# Designing a minibinder for a LAGLIDADG domain protein

The target is a homing endonuclease LAGLIDADG domain-containing protein from the Parcubacteria group.

Target sequence: MNKLTIAQRAYIAGFLDGDGSIYVRLKPNATYRFRYQVAPNIVFFQSMKARFGLENIQNILGIGYLRDRNDGIVEYTIGDEVSIAALLDCIYPYLYLKRKQAVIMLTILKKKKLVATGSDFLKLCALIDRFQLLNYSKKRIQTRSAVQKTLLAEGILTP

Starting binder sequence: DKEELRDVLAGFMYAVRKKYRKLVNIEEIERMRKEIKSLIDKGKVKEARKLFDEMVNIVKEAI

Co-folded model of the target and the binder:
Amino acid sequence: MNKLTIAQRAYIAGFLDGDGSIYVRLKPNATYRFRYQVAPNIVFFQSMKARFGLENIQNILGIGYLRDRNDGIVEYTIGDEVSIAALLDCIYPYLYLKRKQAVIMLTILKKKKLVATGSDFLKLCALIDRFQLLNYSKKRIQTRSAVQKTLLAEGILTP
Amino acid sequence: DKEELRDVLAGFMYAVRKKYRKLVNIEEIERMRKEIKSLIDKGKVKEARKLFDEMVNIVKEAI
């Protein structure tokens, strides 16, 4: 991630507070030790007509990728854990409306590295569940309860 | 410093004007923004920061 001026940090933080989302997805994937990929994301949204604003942020940061949706929205996504942590550390002093989400994201990234047991993984999933309440997520595909059922069925977790 | 506070104020007002305009008393918030800017212009940075923090709390309580 590129070095940022104070003005750039404040601009990006304001953009995230207004038109962004900080979230984590649990993606089912049998090749993972606990059968789910923990997929953290920071996403910025704009209309197609204002795509240049997202291109500008991408050029400033030097990370992430753009995706054009069919409904006329462009998403600028940062999904790399190192880049997410670096961005949040950099802009945190200038975030005001998504500070809790930033703290929970950094906590999830730290705890993800320390997961050793199915029980550790379920604690991480509980953090992800609480996180989604802050974001008013419309789609909750995976929850701690769903992960627990899978781990019990696979014999990874025992009663 | 006052330049950092100007940038922070601008970033926060972007979010309020774009996303939260209908959820807050935007006229009151804009009045506070003008007062904060005036304090910054006069070099009264500590006073400006205190008023900015108050504005942030008002927005947080409204959304």

Every structure and binding outcome here is a computed prediction, not a measurement.

## Design 1: Phe12→Thr + Lys18→Tyr + Arg49→Leu + Ile63→Thr

These four mutations in the starting binder would impair recognition of the target. True?

Result: True, recognition is predicted to suffer. Originally, binder Phe12 rests against target Tyr96 and Leu97, with Arg49 hydrogen-bonding to the former and Ile63 touching the latter. Binder Lys18 forms a salt bridge with target Asp19 and a hydrogen bond with target Gln46. The variant cannot be placed reliably, and no single mutation can be blamed. The starting design remains the running best.

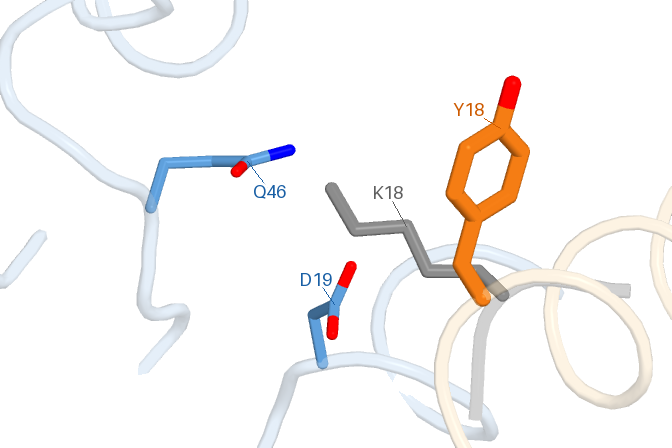
Lys18→Tyr beside target Asp19 and Gln46, with the old side chain gray, the new one orange and target residues blue. Throughout, dashed lines are the polar contacts of just the one model drawn; the description keeps to bonds found in a majority of the models.

## Design 2: Asp7→Arg + Tyr14→Glu

Would this variant bind the target more weakly than the running best, or more strongly?

Result: More weakly, the prediction says. On the binder's first helix, Asp7 lies against target Ala7, while Tyr14 meets target Phe15 and hydrogen-bonds to target Asp19. No dependable binding arrangement emerges afterward. A glutamate gives up the aromatic ring and may repel that aspartate, though Arg7 could also contribute.

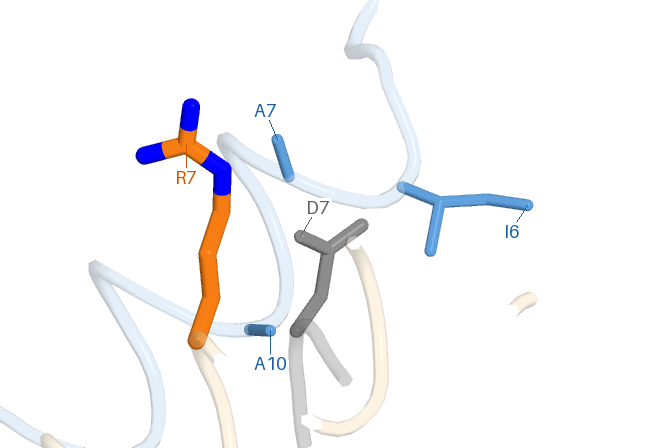
Asp7→Arg with target Ile6, Ala7 and Ala10.

## Design 3: Lys60→Leu

Is there any binding benefit from Lys60→Leu?

Result: No predicted benefit, and no harm. Lys60, on the binder's third helix, hydrogen-bonds to the backbone of target Tyr96. Leucine's side chain cannot do that, but it settles against target Leu97, as does binder Val59. Nonpolar contact may offset the lost bond. The running best is unchanged.

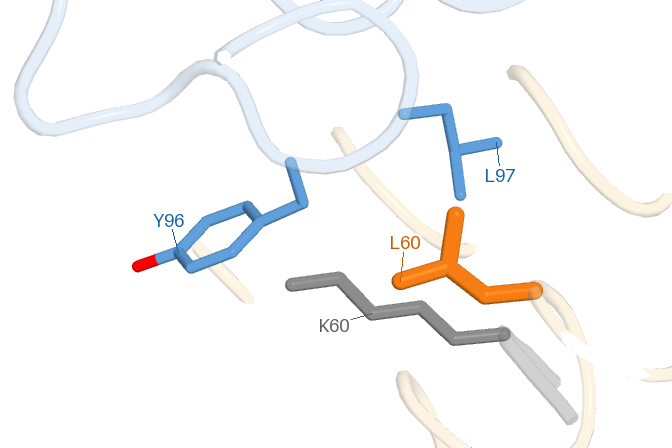
Lys60→Leu with target Tyr96 and Leu97.

## Design 4: Lys18→Met

Relative to the running best, would Lys18→Met be expected to raise or lower binding?

Result: Neither; predicted binding stays about level, and lysine is retained. Methionine only grazes target Asp19, giving up both the salt bridge there and the hydrogen bond to target Gln46. Those bonds apparently add little net value in this design, perhaps because polar groups must shed water to pair.

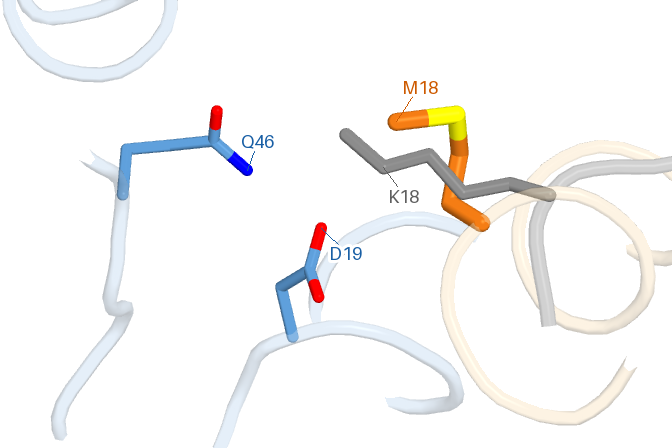
Lys18→Met with target Asp19 and Gln46.

## Design 5: Asp7→Ala + Lys60→Gln

This pair of mutations would impair recognition of the target. True?

Result: Not true; predicted recognition improves, and this becomes the running best. Where binder Asp7 pressed on target Ala7, the alanine lightly brushes target Ile6, Ala7 and Ala10. Binder Gln60 preserves the hydrogen bond to the backbone of target Tyr96. Removing a charge beside a nonpolar patch may help, but the two mutations share the credit.

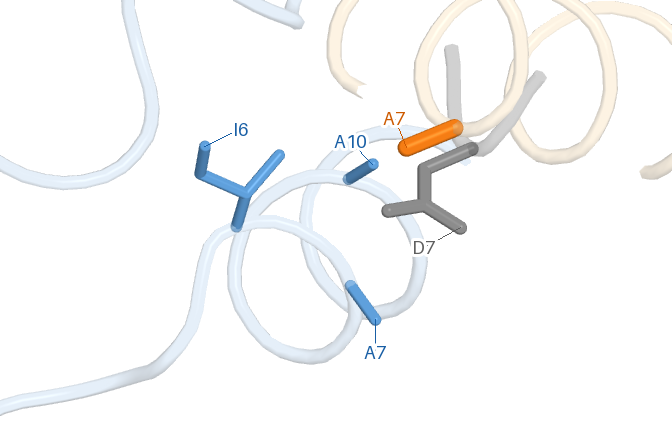
Asp7→Ala with target Ile6, Ala7 and Ala10.

## Design 6: Ile63→Arg

Would the Ile63→Arg variant be a weaker binder than the running best, or a stronger one?

Result: Weaker, as modelled. Ile63, the binder's last residue, leans on target Leu97, and with arginine there the binder's placement becomes uncertain. A charged side chain is plausibly a poor substitute in a contact between hydrocarbons.

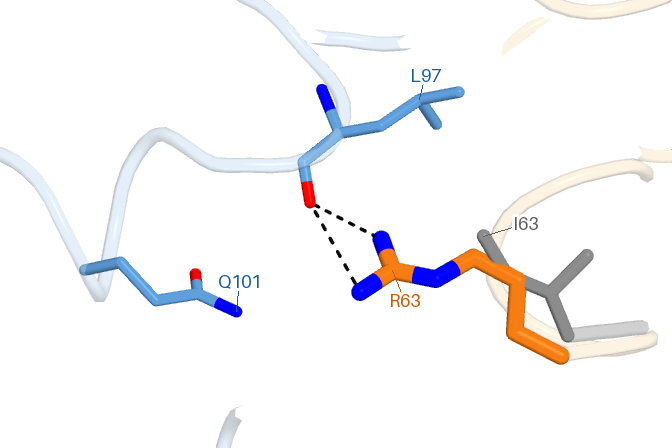
Ile63→Arg with target Leu97 and Gln101.

## Design 7: Val8→Lys

Does Val8→Lys bring any binding benefit?

Result: Yes, a large predicted benefit, and Lys8 joins the running best. On the binder's first helix, Val8 touches target Tyr94 and Tyr96. Lysine keeps the Tyr94 contact, while binder Arg49 loses its hydrogen bond to target Tyr96. These contacts do not explain the gain. One possibility is that lysine's carbon chain covers the ring while its charged tip stays in water.

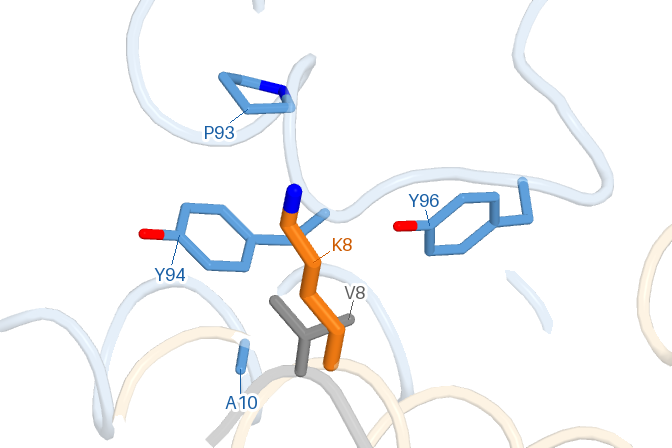
Val8→Lys with target Ala10, Pro93, Tyr94 and Tyr96.

## Design 8: Arg17→Tyr + Met55→Leu + Asn57→Glu

Should we expect these mutations to raise or lower binding relative to the running best?

Result: Raise it, according to the prediction, so all three carry forward. None of these positions consistently touches the target, before or after. Elsewhere, binder Tyr14 gains contact with target Tyr11, and binder Ala15 with target Gly14. The group may act indirectly by adjusting how the first helix sits.

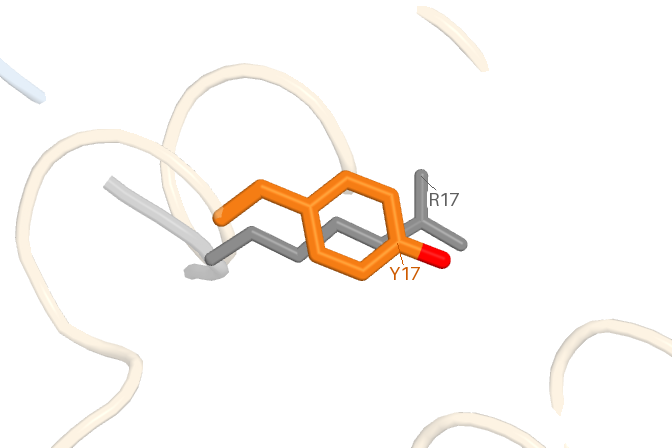
Arg17→Tyr, with no target residue near enough to draw.

## Design 9: Ala7→Trp + Gly11→Asp + Ala15→His + Val56→Ile

Together, these mutations would impair recognition of the target. True?

Result: True, predicted recognition is severely impaired. Binder Ala7, Gly11 and Ala15 face the target stretch bearing Ile6, Ala10, Gly14 and Asp17, while binder Val56 meets target Tyr96. Every replacement is larger, and no convincing complex results. Crowding between closely apposed helices is a reasonable inference, although no mutation is isolated.

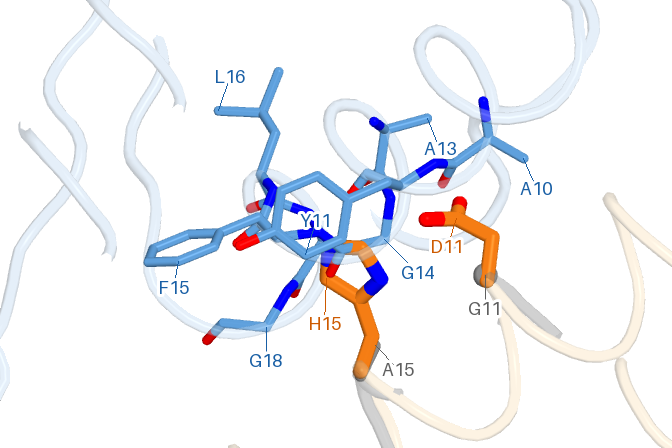
Ala15→His and Gly11→Asp laid onto the earlier design's pose, near target Ala10, Gly14 and Asp17.

## Design 10: Lys37→Glu

Would the Lys37→Glu variant bind more weakly or more strongly than the running best?

Result: Probably neither; the predictions are roughly equal. Position 37 lies on the binder's second helix, where neither side chain makes lasting contact with the target. That fits a charge reversal having little effect, and the running best stands.

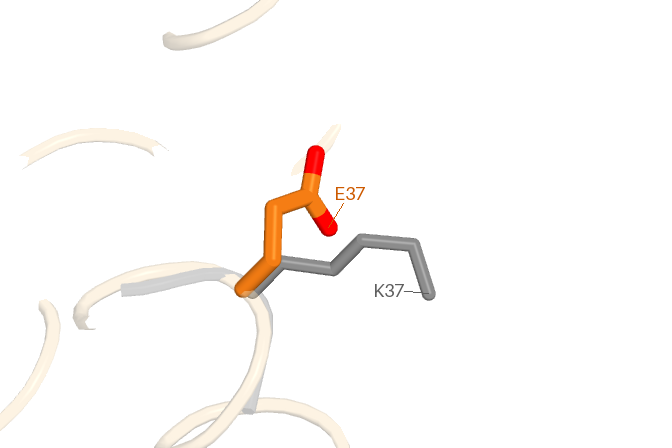
Lys37→Glu, with no target residue within drawing distance.

## Design 11: Phe12→Leu

Is there any binding benefit from Phe12→Leu?

Result: None. It is a major predicted liability. Leucine still touches target Tyr96 and Leu97, as phenylalanine did. Binder Val59 gains contact with target Leu97, while binder Ala15 loses target Gly14. Having the same neighbors does not guarantee the same fit: the broad, flat ring probably fills this space better.

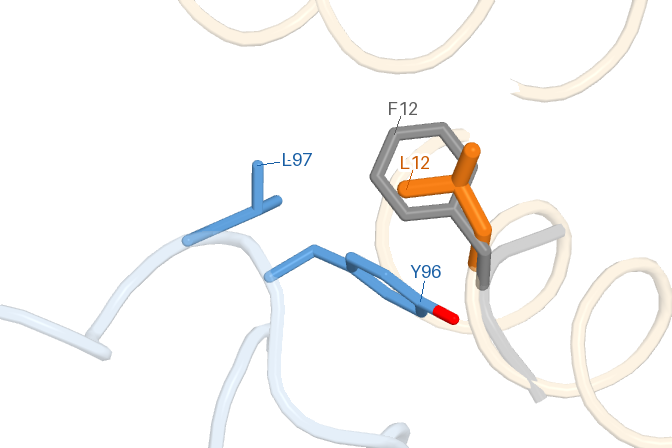
Phe12→Leu with target Tyr96 and Leu97.

## Design 12: Leu9→Asn + Leu23→Met + Lys37→Glu + Glu54→Lys

Relative to the running best, would this set raise or lower binding?

Result: It is predicted to raise it, and all four mutations enter the running best. Neither the old nor the new side chains steadily engage the target, and a contact that binder Lys8 had acquired with target Tyr96 disappears. The contacts leave the gain unexplained. Lys37→Glu was neutral alone, which points toward the other mutations or the combination.

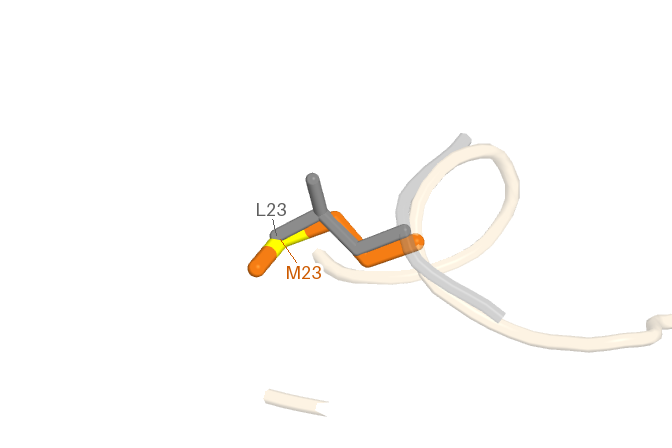
Leu23→Met, with no target residue close enough to show.

## Design 13: Gly11→Trp + Phe12→Leu + Lys18→Leu + Tyr20→Thr

This combination would impair recognition of the target. True?

Result: True, with a large predicted loss and no trustworthy placement. Phe12→Leu was already costly alone. In addition, tryptophan may crowd target Ala10 and Gly14, which glycine only skims, and binder Leu18 cannot form a salt bridge with target Asp19. Threonine may be too short to replace binder Tyr20, which hydrogen-bonds to the backbone of target Asp17 and touches target Leu97.

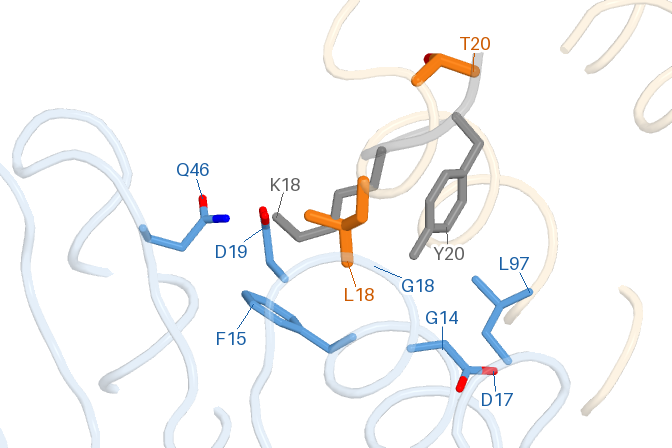
Lys18→Leu and Tyr20→Thr near target Phe15, Asp17, Asp19, Gln46 and Leu97.

## Design 14: Asn9→Leu + Lys18→Arg + Lys19→Arg

Would this variant hold the target more weakly than the running best, or more strongly?

Result: Weaker binding is expected. Binder Arg18 keeps the bonds to target Asp19 and Gln46 but leaves target Phe15. Binder Arg19 stays against target Gly18 but lacks the salt bridge that Lys19 now makes with target Asp19. Contacts with target Ile6, Tyr11 and Gly14 also drop away, although binder Lys8 regains target Tyr96. Preserving charge may not preserve fit, but the reversion at binder position 9, outside the interface, could matter too.

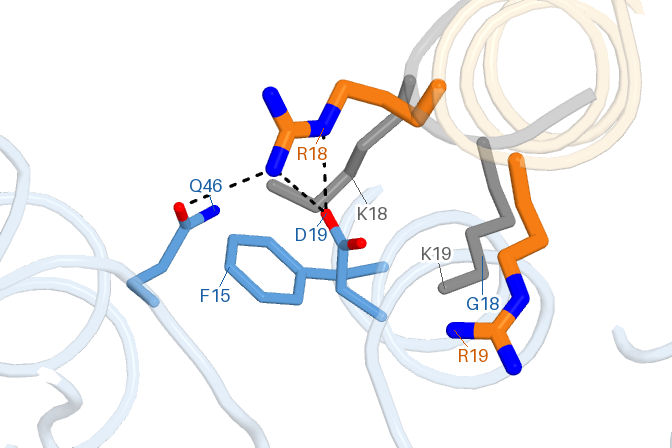
Lys18→Arg and Lys19→Arg with target Phe15, Gly18, Asp19 and Gln46.

## Design 15: Lys18→Ala + Tyr20→His

Does this pair offer any binding benefit?

Result: None; it is a serious predicted liability. Binder Ala18 scarcely reaches target Asp19 and loses lysine's polar bonds. Binder His20 still meets target Leu97 but lacks tyrosine's hydrogen bond to the backbone of target Asp17. Since Lys18→Met was tolerated, suspicion falls on position 20, though alanine is shorter than methionine and the surrounding design has changed.

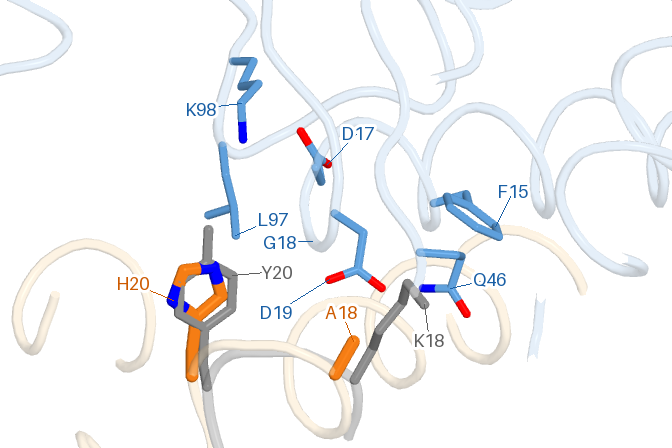
Tyr20→His and Lys18→Ala near target Asp17, Asp19, Gln46 and Leu97.

## Design 16: Lys8→Arg + Ala15→Glu

Would you expect this pair to raise or lower binding relative to the running best?

Result: Lower it sharply, in the prediction. Binder Lys8 lies on target Tyr94, and binder Ala15 fits against target Gly14 and Asp17. The variant has no well-defined position on the target. Glutamate could bring both crowding and repulsion from that aspartate, but its effect cannot be separated from arginine's.

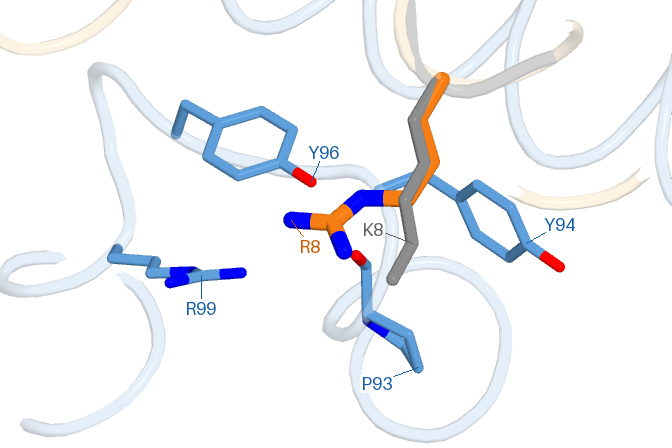
Lys8→Arg laid onto the earlier design's pose, with target Pro93, Tyr94, Tyr96 and Arg99.

## Design 17: Glu3→Leu + Glu4→Trp + Phe12→Val + Gln60→Phe

These mutations would impair recognition of the target. True?

Result: True, and by a wide predicted margin. Binder Glu3 and Glu4 touch target Ile6 and Tyr94, respectively, but the variant's contacts cannot be assigned with confidence. Binder Val12 removes the ring beside target Tyr96 and Leu97, and the Phe60 side chain cannot supply glutamine's hydrogen bond. Design 11 makes the lost ring a likely contributor.

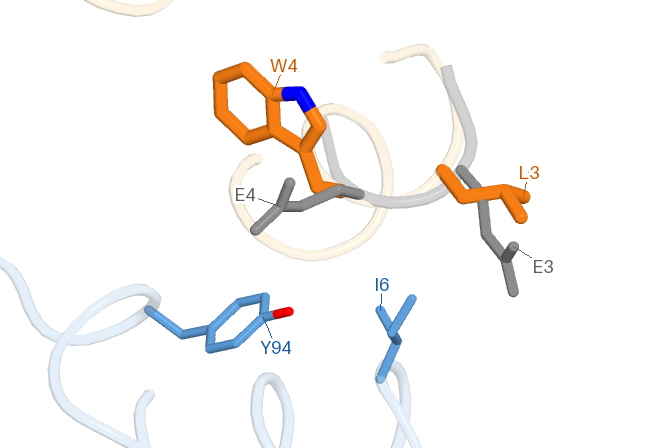
Glu4→Trp and Glu3→Leu laid onto the earlier design's pose, with target Ile6 and Tyr94.

## Design 18: Glu3→Lys + Tyr14→Arg + Lys18→Arg + Val59→Ile

Would this variant be a weaker or a stronger binder than the running best?

Result: Much weaker, as computed. Binder Arg14 keeps target Tyr11 and Phe15 and adds a salt bridge to target Asp19, but both it and binder Ala15 lose target Gly14. Binder Arg18 retains its salt bridge while losing target Phe15 and Gln46. Binder Lys3 leaves target Ile6 to Glu4, and binder Ile59 meets target Leu97 more fully than valine. The new contacts apparently cannot make up for the altered fit along the first helix.

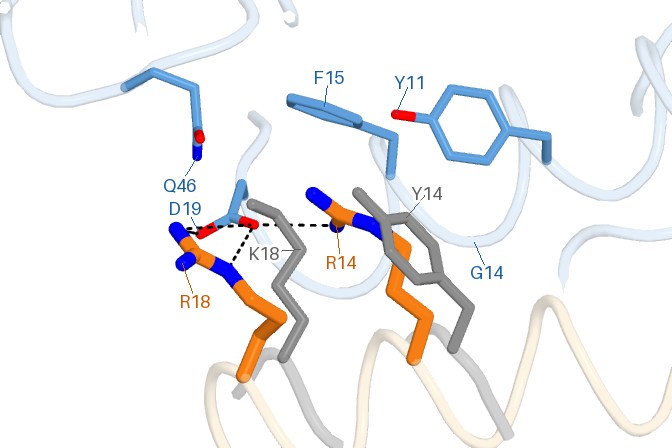
Tyr14→Arg and Lys18→Arg with target Tyr11, Gly14, Phe15, Asp19 and Gln46.

## Design 19: Lys19→Tyr

Is there any binding benefit from Lys19→Tyr?

Result: None. The predicted cost is large. Tyrosine keeps contact with target Gly18, rests against target Asp19 and hydrogen-bonds to target Gln46. However, lysine's salt bridge to that aspartate is gone, and binder Lys18 loses target Phe15. The missing charge, or the ring's disturbance of its neighbor, may outweigh the new bond.

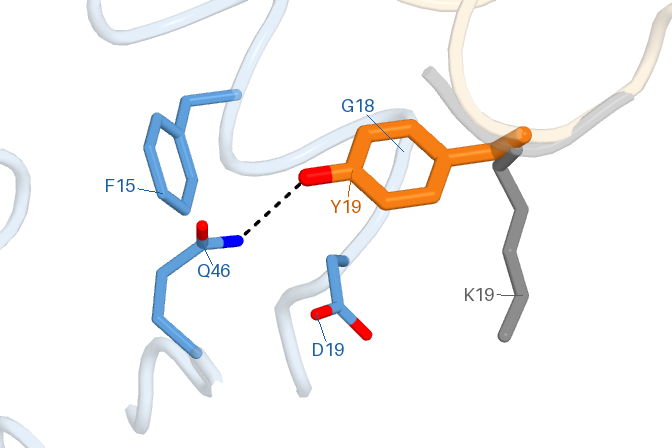
Lys19→Tyr with target Phe15, Gly18, Asp19 and Gln46.

## The overall best design

Design 12 is the overall best, with a confidently modelled interface and far better predicted binding than the start. It carries Asp7→Ala + Val8→Lys + Leu9→Asn + Arg17→Tyr + Leu23→Met + Lys37→Glu + Glu54→Lys + Met55→Leu + Asn57→Glu + Lys60→Gln.

Final binder sequence: DKEELRAKNAGFMYAVYKKYRKMVNIEEIERMRKEIESLIDKGKVKEARKLFDKLVEIVQEAI

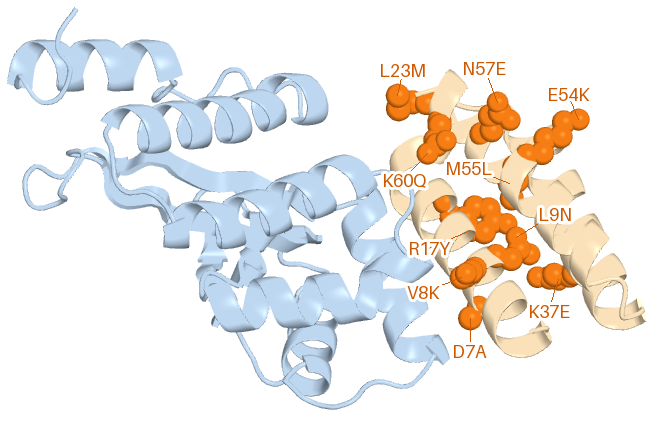
The final complex, with the target pale blue, the binder pale orange and side chains that differ from the start as orange spheres.

## What does this target want from a binder?

The predictions most clearly favor three binder residues, each tested by a single mutation: Lys8 against target Tyr94, aromatic Phe12 against target Tyr96 and Leu97, and positively charged Lys19 beside target Asp19.

Combined mutations suggest, less firmly, a preference for small residues at binder positions 7, 11 and 15, where the helices approach closely. They also support keeping binder Tyr14 against target Tyr11 and Phe15, and binder Tyr20 bonded to the backbone of target Asp17. Binder Lys18 reaches target Asp19 and Gln46, although methionine serves about as well in the starting design.

Around target Tyr96 and Leu97, the favored binder keeps nonpolar Phe52, Val56 and Ile63, with Gln60 supplying a hydrogen bond that appears replaceable. Its Glu3 and Glu4 cover target Ile6 and Tyr94. Mutations outside the interface can also improve predicted binding.

The predictions argue against shrinking binder Phe12, putting arginine at 63 or tyrosine at 19, and combinations that add bulk or negative charge at 11 and 15. A new hydrogen bond or salt bridge does not by itself ensure better predicted binding, so weigh it against the contacts given up.